# Side-chain replacements in a nanobody directed at a DUF4224 protein

A surface made largely of loops poses a mixed chemical problem. Hydrophobic side chains that favor burial lie beside charges and backbone groups that need water or a polar partner, and a binder must accommodate both. The target here was such a case: a DUF4224 domain-containing protein from Gammaproteobacteria, approached with a nanobody.

Target sequence: MANSSVLSCEELRTITGYQRAADIERCLVEQGVTVFRGRLGPWTTLDLINKAGGLTPQAQNDNVYDPDTIL

Starting nanobody: QVQLQESGGGLVQAGGSLRLSCAASGSIFILVEADWDRQAPGKQRELVATIDSSGSTYYADSVKGRFTISRDNAKNTVYLQMNSLKPEDTAVYYCNAFVLLGENYVENYWGQGTQVTVSS

The predicted pose of the binder on its target:
């Protein structure tokens, strides 16, 4: 049974390392994760992350990027 | 398949308090995000407060420090504690909720509204 636990915008800030809603949404969408838009920001579910094959946290800052860090 | 039922409105003197409740019921669902909105006669509906699945909150400036939104996930109920009420808080208060049905089906529901009247 897939886990449908909701991940709020605040939890996604922690997971992705991004603070702005647009950056969080882009991070998820670029990795194939379906994202919903709430009034407090984007949210998704653990099941949707798992269907996309996981999520690479905070790798996509404009700063240093290490392609060997894959989750 | 989800119904929202507001309660707790009424008439109160300025400076008083009321607690609104919004109970969600229906088929199996997860309550993701809930809002309290209000609409006074002749005015546009305005967002009063929001609470998301993690308990993070937002408040309109006009109510910040006086109103508190909270949720009880075991009861699928959202509350608005309204303290230090003013005549300008007089409005119909609406509950609005986004719910997750199944794995990725999201729907938005509104309650019927409950009247709050603050007398001077």

Residues were numbered sequentially along each chain, without an antibody numbering scheme. Every structure was a prediction, and every verdict on binding was computed rather than measured.

In the starting model, the nanobody's first binding loop (CDR1) lay against target Val6, Gly38, Arg39 and Trp43. CDR2 met target Val6, Ser8 and Leu40, while CDR3 reached target Phe36, Trp43, Leu48 and Lys51. In each trial, a script made replacements in the running best, initially the starting nanobody, and the variant was compared with it.

## Trial 1. D52Q

Given D52Q, the variant was expected to fall short of the running best in binding the target. Asp52 in CDR2 had packed against target Leu40, whereas the glutamine variant could not be placed reliably. Glutamine is longer and uncharged, and either difference may have mattered. Asp52 was retained.

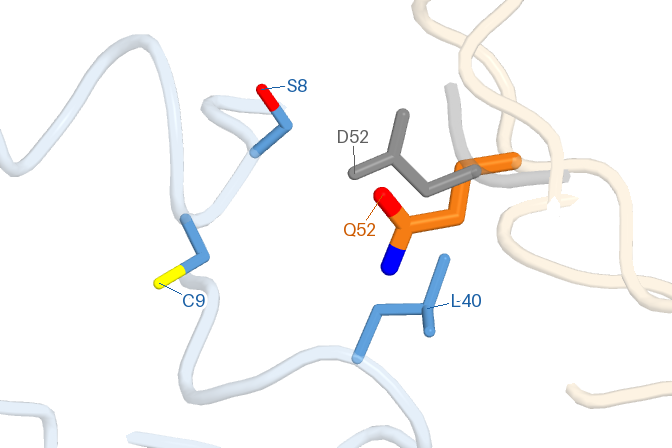
D52Q near target Ser8, Cys9 and Leu40, with the old side chain in gray, the new one in orange and target residues in blue. The close-ups each come from a single predicted structure, whose polar contacts are dashed; the text counts only contacts that most of the models share.

## Trial 2. D35W and S56N

Here D35W and S56N were examined together, and predicted binding was enhanced. In CDR1, Asp35 had packed on target Arg39 and formed a salt bridge with it. Trp35 kept only the packing, and the bridge from framework Asp37 also disappeared. In CDR2, Asn56 grazed target Glu10 and Leu40 as serine had, and now Ser8 too, while the binder's Ser54 gained a hydrogen bond to target Glu11.

An indole ring can lie favorably against arginine, but this trial could not apportion the credit. Both replacements were carried forward.

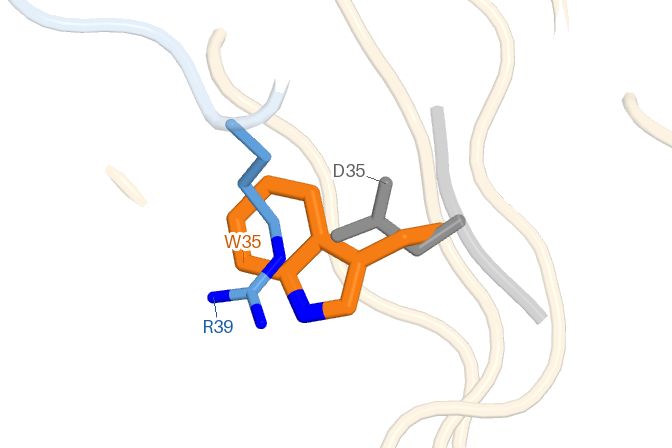
D35W beside target Arg39.

## Trial 3. E107G

A first look at E107G suggested that it hurt predicted binding severely. Glu107 in CDR3 had no persistent contact with the target, yet the variant had no dependable placement. Contacts did not explain this, although glycine's flexibility may have loosened the loop beside the binder's Val106, which packed on target Phe36 and Trp43. Glu107 stayed.

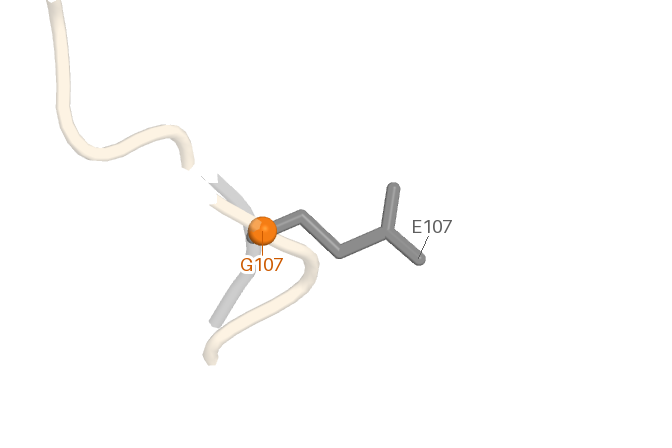
E107G, with the variant laid onto the earlier design's pose and no target residue near enough to draw.

## Trial 4. T50V

The T50V replacement greatly boosted predicted affinity. Thr50 in CDR2 had packed on target Leu40, and Val50 packed on target Arg39 as well. Valine has nearly the shape of threonine, with a methyl in place of the hydroxyl. It probably suited the leucine and the aliphatic stem of the arginine better, with no polar group to bury. This variant became the running best.

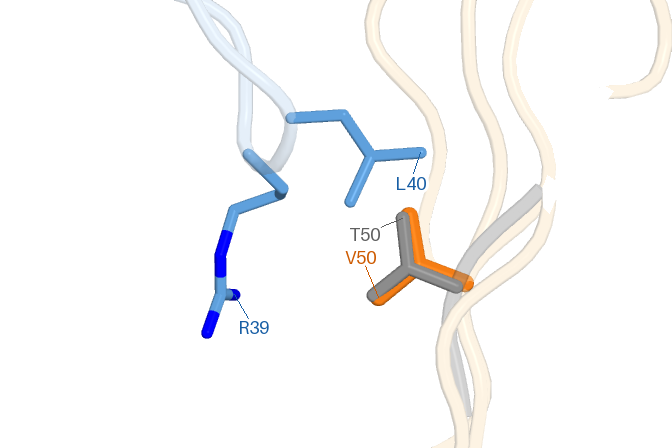
T50V beside target Arg39 and Leu40.

## Trial 5. L100N

Introducing L100N brought a decline in computed binding. At this CDR3 position, leucine and asparagine alike only brushed target Thr45. Elsewhere, the binder's Tyr58 gained packing on target Leu40 and its Asn104 formed hydrogen bonds to target Thr45 and Asp47, but its Glu103 lost a salt bridge to target Lys51. Leucine's size and shape may have helped to position the loop, and it was kept.

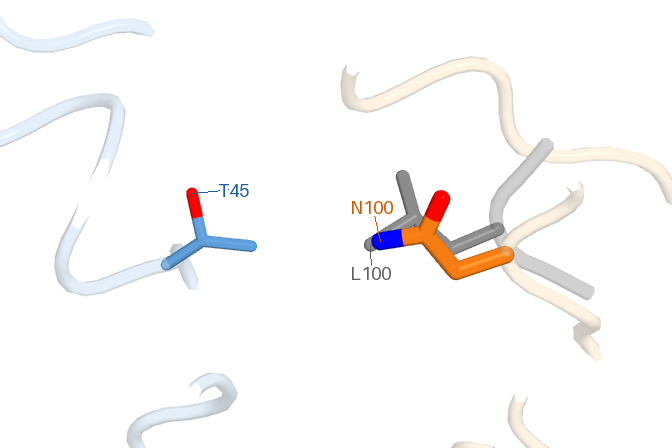
L100N beside target Thr45.

## Trial 6. E33D and S53Q

Predicted binding by the variant with E33D and S53Q trailed far behind that of the running best. Glu33 in CDR1 had packed on target Gly38 and Arg39 and hydrogen-bonded to the backbone of Arg39 and Leu40. Ser53 in CDR2 had rested on target Val6.

No trustworthy arrangement emerged for the variant. Aspartate may have been too short to reach the backbone, or glutamine too long for its space. Their effects could not be separated, and neither was adopted.

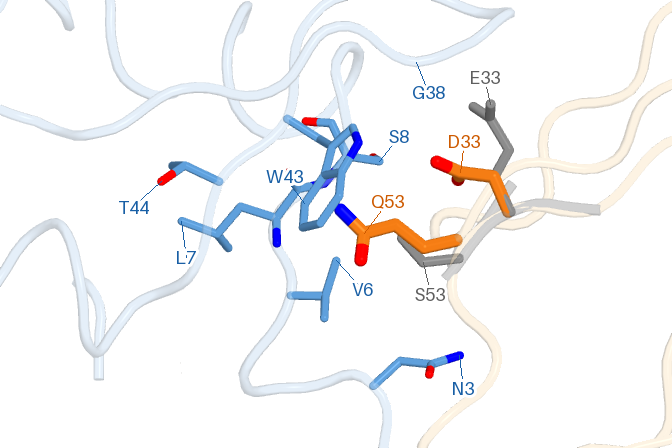
E33D and S53Q, with the variant laid onto the earlier design's pose, near target residues including Val6, Ser8, Gly38 and Trp43.

## Trial 7. V32F and D52E

With V32F and D52E, the variant was expected to fall far short of the running best. Val32 in CDR1 had packed against target Val6 and Trp43, and Asp52 against target Leu40. The model could not settle on a position for the variant. Both replacements added bulk at existing contacts, so crowding was plausible at either. Both were discarded.

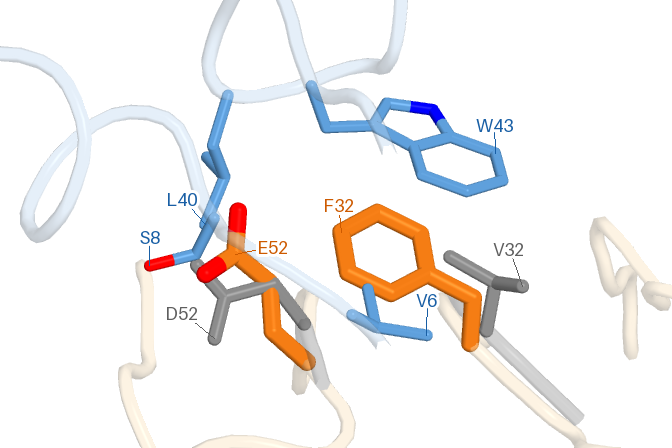
V32F and D52E among target Val6, Ser8, Leu40 and Trp43.

## Trial 8. V50P

When V50P was examined, modelled binding was diminished. Proline packed on target Arg39 and Leu40 as valine had, but the binder's Phe98 lost its contact with target Arg39. Proline restricts the backbone and lacks an amide hydrogen, so it may have disturbed the local structure. A nonpolar side chain alone was apparently insufficient, and Val50 remained.

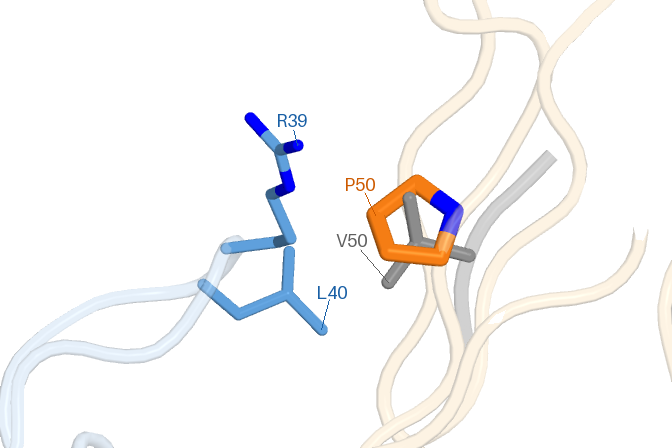
V50P beside target Arg39 and Leu40.

## Trial 9. F98Q

On computed evidence, F98Q seemed to help binding. Phe98 in CDR3 had packed on target Gly38 and Arg39. Gln98 instead hydrogen-bonded to the backbone of target Arg37 and to target Trp43, on which it also packed. Its amide can donate and accept hydrogen bonds, and probably satisfied polar groups that a phenyl ring could not. The replacement joined the running best.

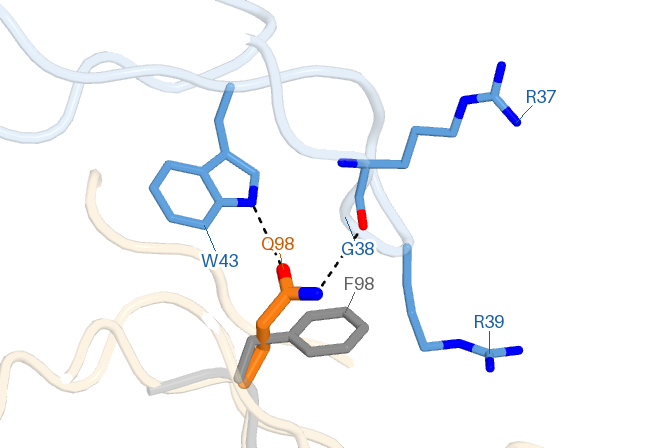
F98Q among target Arg37, Gly38, Arg39 and Trp43.

## Trial 10. I28S

The I28S replacement left predicted affinity about the same. Neither isoleucine nor serine at this CDR1 position made lasting contact with the target, which probably explained why a change in both size and polarity was tolerated. The running best kept Ile28.

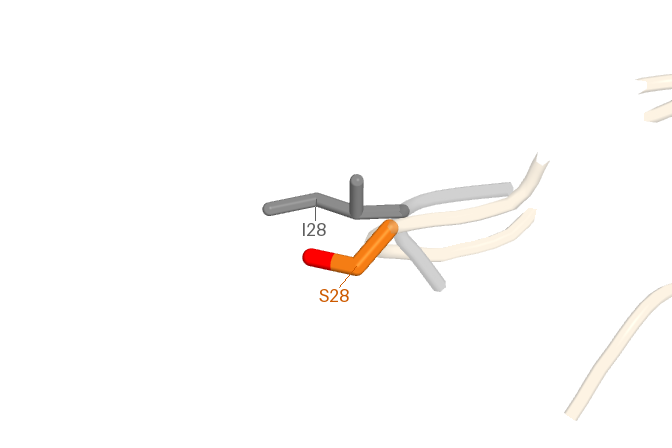
I28S, with no target residue close enough to be drawn.

## Trial 11. N104D

Introducing N104D produced no appreciable shift in predicted binding. Asn104 in CDR3 packed on target Leu48, as did the similarly shaped aspartate. The contact therefore appeared indifferent to the added charge. Asn104 was retained.

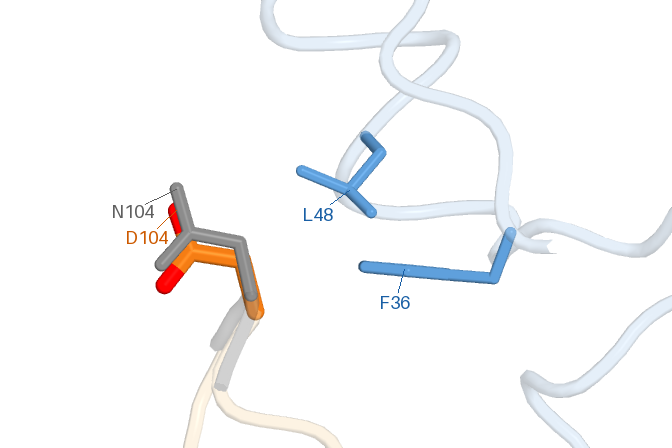
N104D near target Phe36 and Leu48.

## Trial 12. S54G

Computed binding by the S54G variant resembled that of the running best. Ser54 in CDR2 had hydrogen-bonded to target Ser8 and Glu11, whereas glycine merely skimmed Ser8. Those bonds apparently contributed little, perhaps because water could serve the same groups equally well. The running best was unchanged.

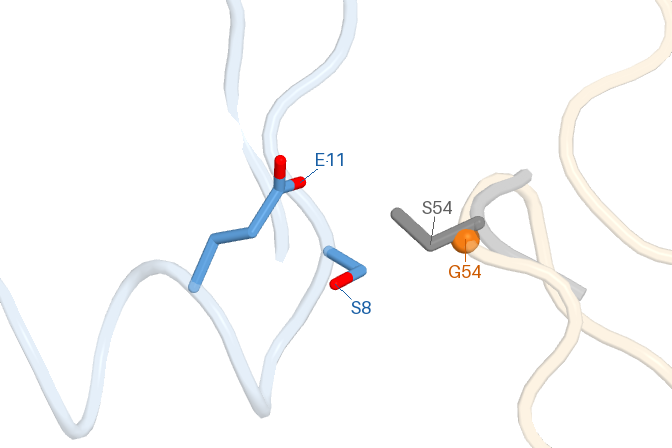
S54G near target Ser8 and Glu11.

## Trial 13. N56H and L100M

Given N56H and L100M, the variant was expected to bind less well than the running best. His56 packed on target Glu10, where asparagine had only light contacts with target Ser8, Glu10 and Leu40. Leu100 by now packed on target Trp43, and methionine extended this to Thr45. The binder's Ser54 lost its hydrogen bond to target Glu11, although trial 12 argued against that as the cause.

The wider packing thus gave no net benefit. Neither replacement could be blamed individually, and both were dropped.

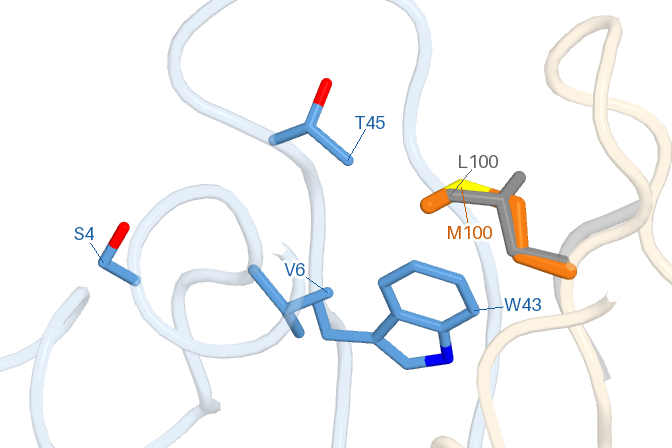
L100M near target Ser4, Val6, Trp43 and Thr45.

## Trial 14. S53R

Here S53R was tested, and predicted binding was weakened. Arginine packed on target Val6, as Ser53 had, so the contacts gave no clear explanation. A long, charged side chain may have been costly to accommodate beside a small hydrophobic partner. A preference for a small residue would also fit trial 6. Ser53 stayed.

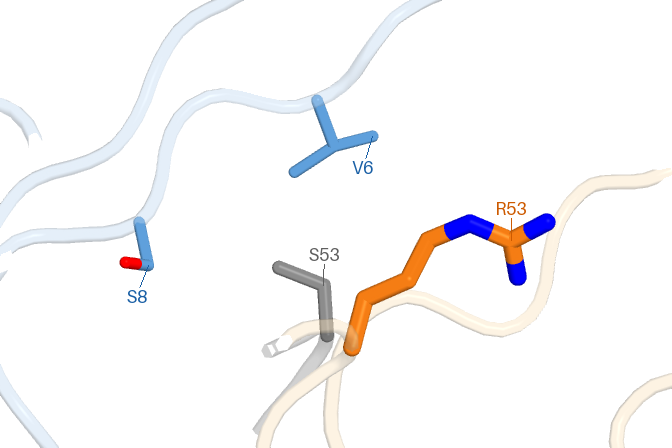
S53R beside target Val6 and Ser8.

## Trial 15. V32F

Taken alone, V32F seemed to hurt modelled binding. Phenylalanine kept valine's contacts with target Val6 and Trp43 and added target Ser8. However, the binder's Ser53 lost its packing on target Val6, and its Leu100 came away from target Trp43. The ring probably displaced its neighbors from a patch that valine already filled, so Val32 was kept.

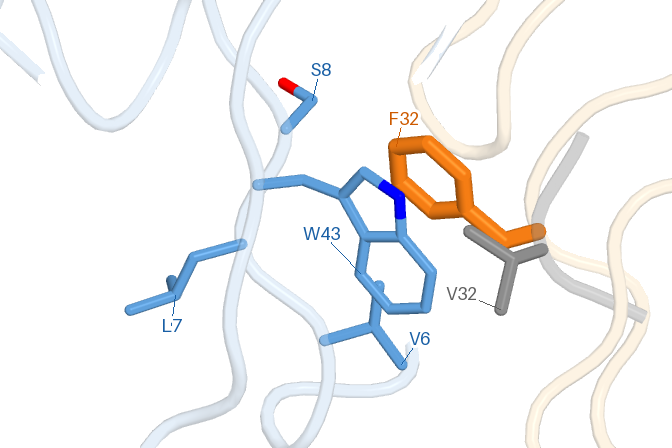
V32F among target Val6, Leu7, Ser8 and Trp43.

## Trial 16. W35D

The W35D replacement, a return to the starting residue, compromised predicted affinity. Aspartate still packed on target Arg39 and restored its salt bridge, and the bridge from the binder's Asp37 returned too. Ion pairs must repay the cost of shedding water, and a broad aromatic face apparently served this arginine better. The comparison supported a contribution from Trp35 independent of any change at position 56, and tryptophan was retained.

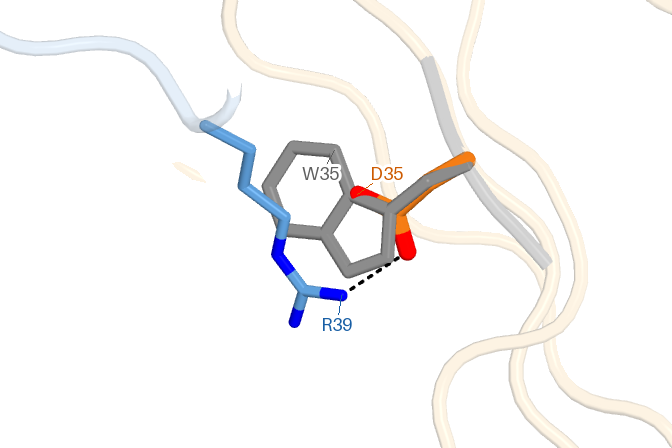
W35D beside target Arg39.

## Trial 17. I30W

Introducing I30W led to a decline in computed binding. Ile30 in CDR1 had lightly touched target Ser4 and Val6. Tryptophan packed on target Ala2, Asn3 and Val6, while the binder's Leu100 lost its packing on target Trp43. Contact with a possibly mobile chain end may have been a poor exchange for contact with that ring. Ile30 remained.

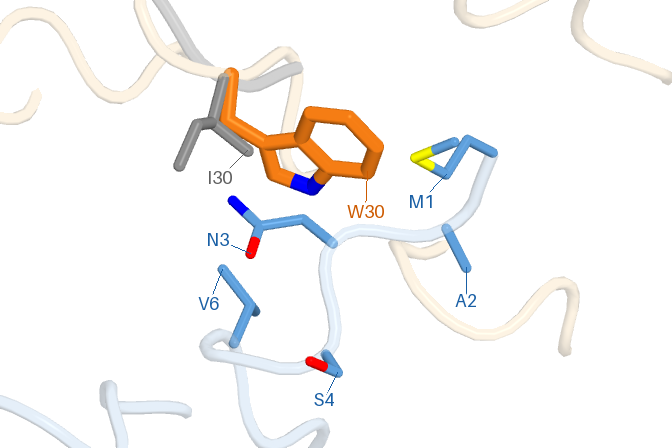
I30W beside the target's N-terminal Met1, Ala2, Asn3, Ser4 and Val6.

## Trial 18. D52Y

Predicted binding by the D52Y variant lagged far behind that of the running best. Tyrosine packed on target Ser8 in place of Leu40. The binder's Glu33 lost its hydrogen bond to the backbone of target Leu40, Ser53 left target Val6, and Ser54 lost its bond to target Ser8. New packing by the binder's Leu47 and Tyr58 on target Leu40, and a salt bridge from its Asp37 to target Arg39, did not compensate.

Together with the glutamine and glutamate variants, this suggested little room for anything longer than Asp52, which was kept.

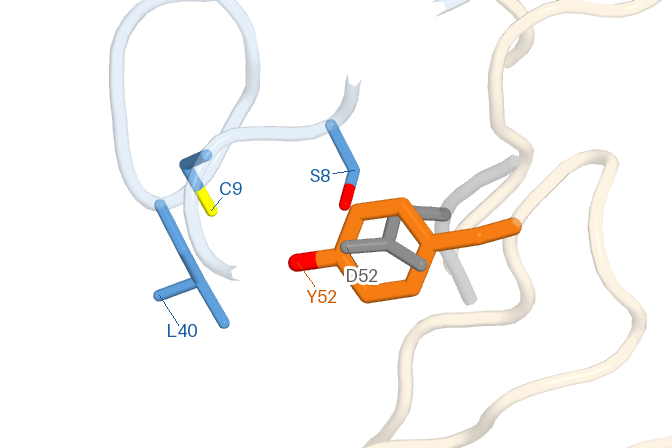
D52Y near target Ser8, Cys9 and Leu40.

## Trial 19. L100V

With L100V, the variant was expected to fall short of the running best. Valine still packed on target Trp43, and the binder's Asn104 gained hydrogen bonds to target Thr45 and Asp47, as in trial 5. The contacts alone did not account for the decline. Leucine's particular length and branching may have fitted best, and the replacement was not adopted.

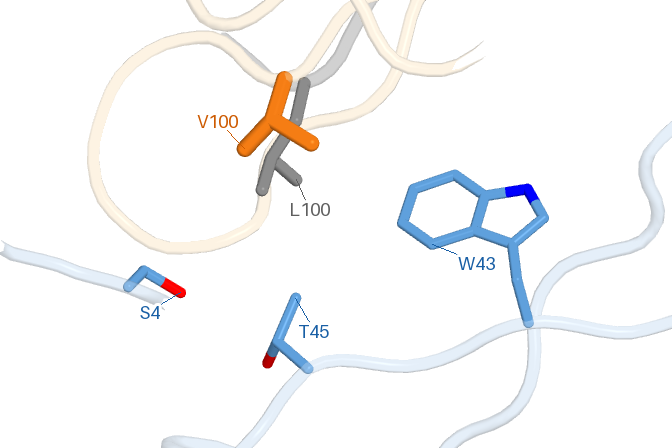
L100V near target Ser4, Trp43 and Thr45.

## The final design and the preferences of the site

The best design overall was that of trial 9, carrying D35W, T50V, S56N and F98Q. Its predicted binding was far better than that of the starting nanobody, although the modelled interface was only moderately confident.

Final sequence: QVQLQESGGGLVQAGGSLRLSCAASGSIFILVEAWWDRQAPGKQRELVAVIDSSGNTYYADSVKGRFTISRDNAKNTVYLQMNSLKPEDTAVYYCNAQVLLGENYVENYWGQGTQVTVSS

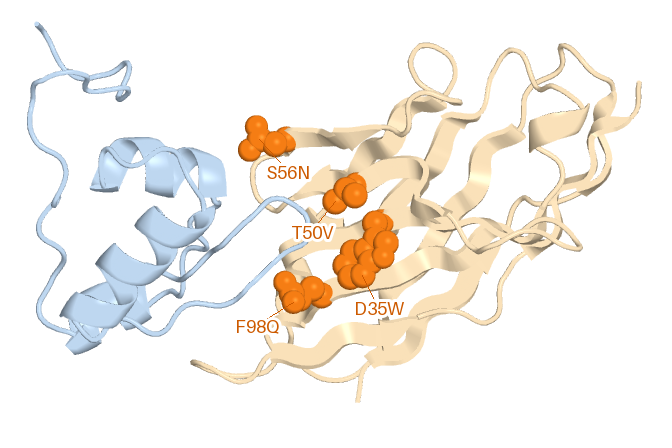
The final complex, with the target in pale blue, the binder in pale orange and side chains that differ from the start as orange spheres.

The predictions favored covering target Arg39 and Leu40 with an aromatic residue at binder position 35 and a compact, branched hydrophobe at 50, with a short aspartate at 52. At position 98 they favored an amide able to bond to target Trp43 and the backbone of target Arg37. Around target Val6 and Trp43, the binder's Val32, Ser53 and Leu100 were preferred to every alternative tried. Its Glu33 bonded to the target backbone, while its Leu47 and Val106 added packing, but none of these was tested alone. Binder positions 28, 54 and 104 tolerated the replacements made there.

The predictions disfavored extra bulk at binder positions 30, 32, 52 and 53, proline at 50, and glycine at 107 despite its distance from the target. They also weighed against giving up Trp35 for salt bridges. Overall, they favored closely fitted packing and well-placed hydrogen bonds around target Arg39, Leu40 and Trp43 over the simple addition of contacts.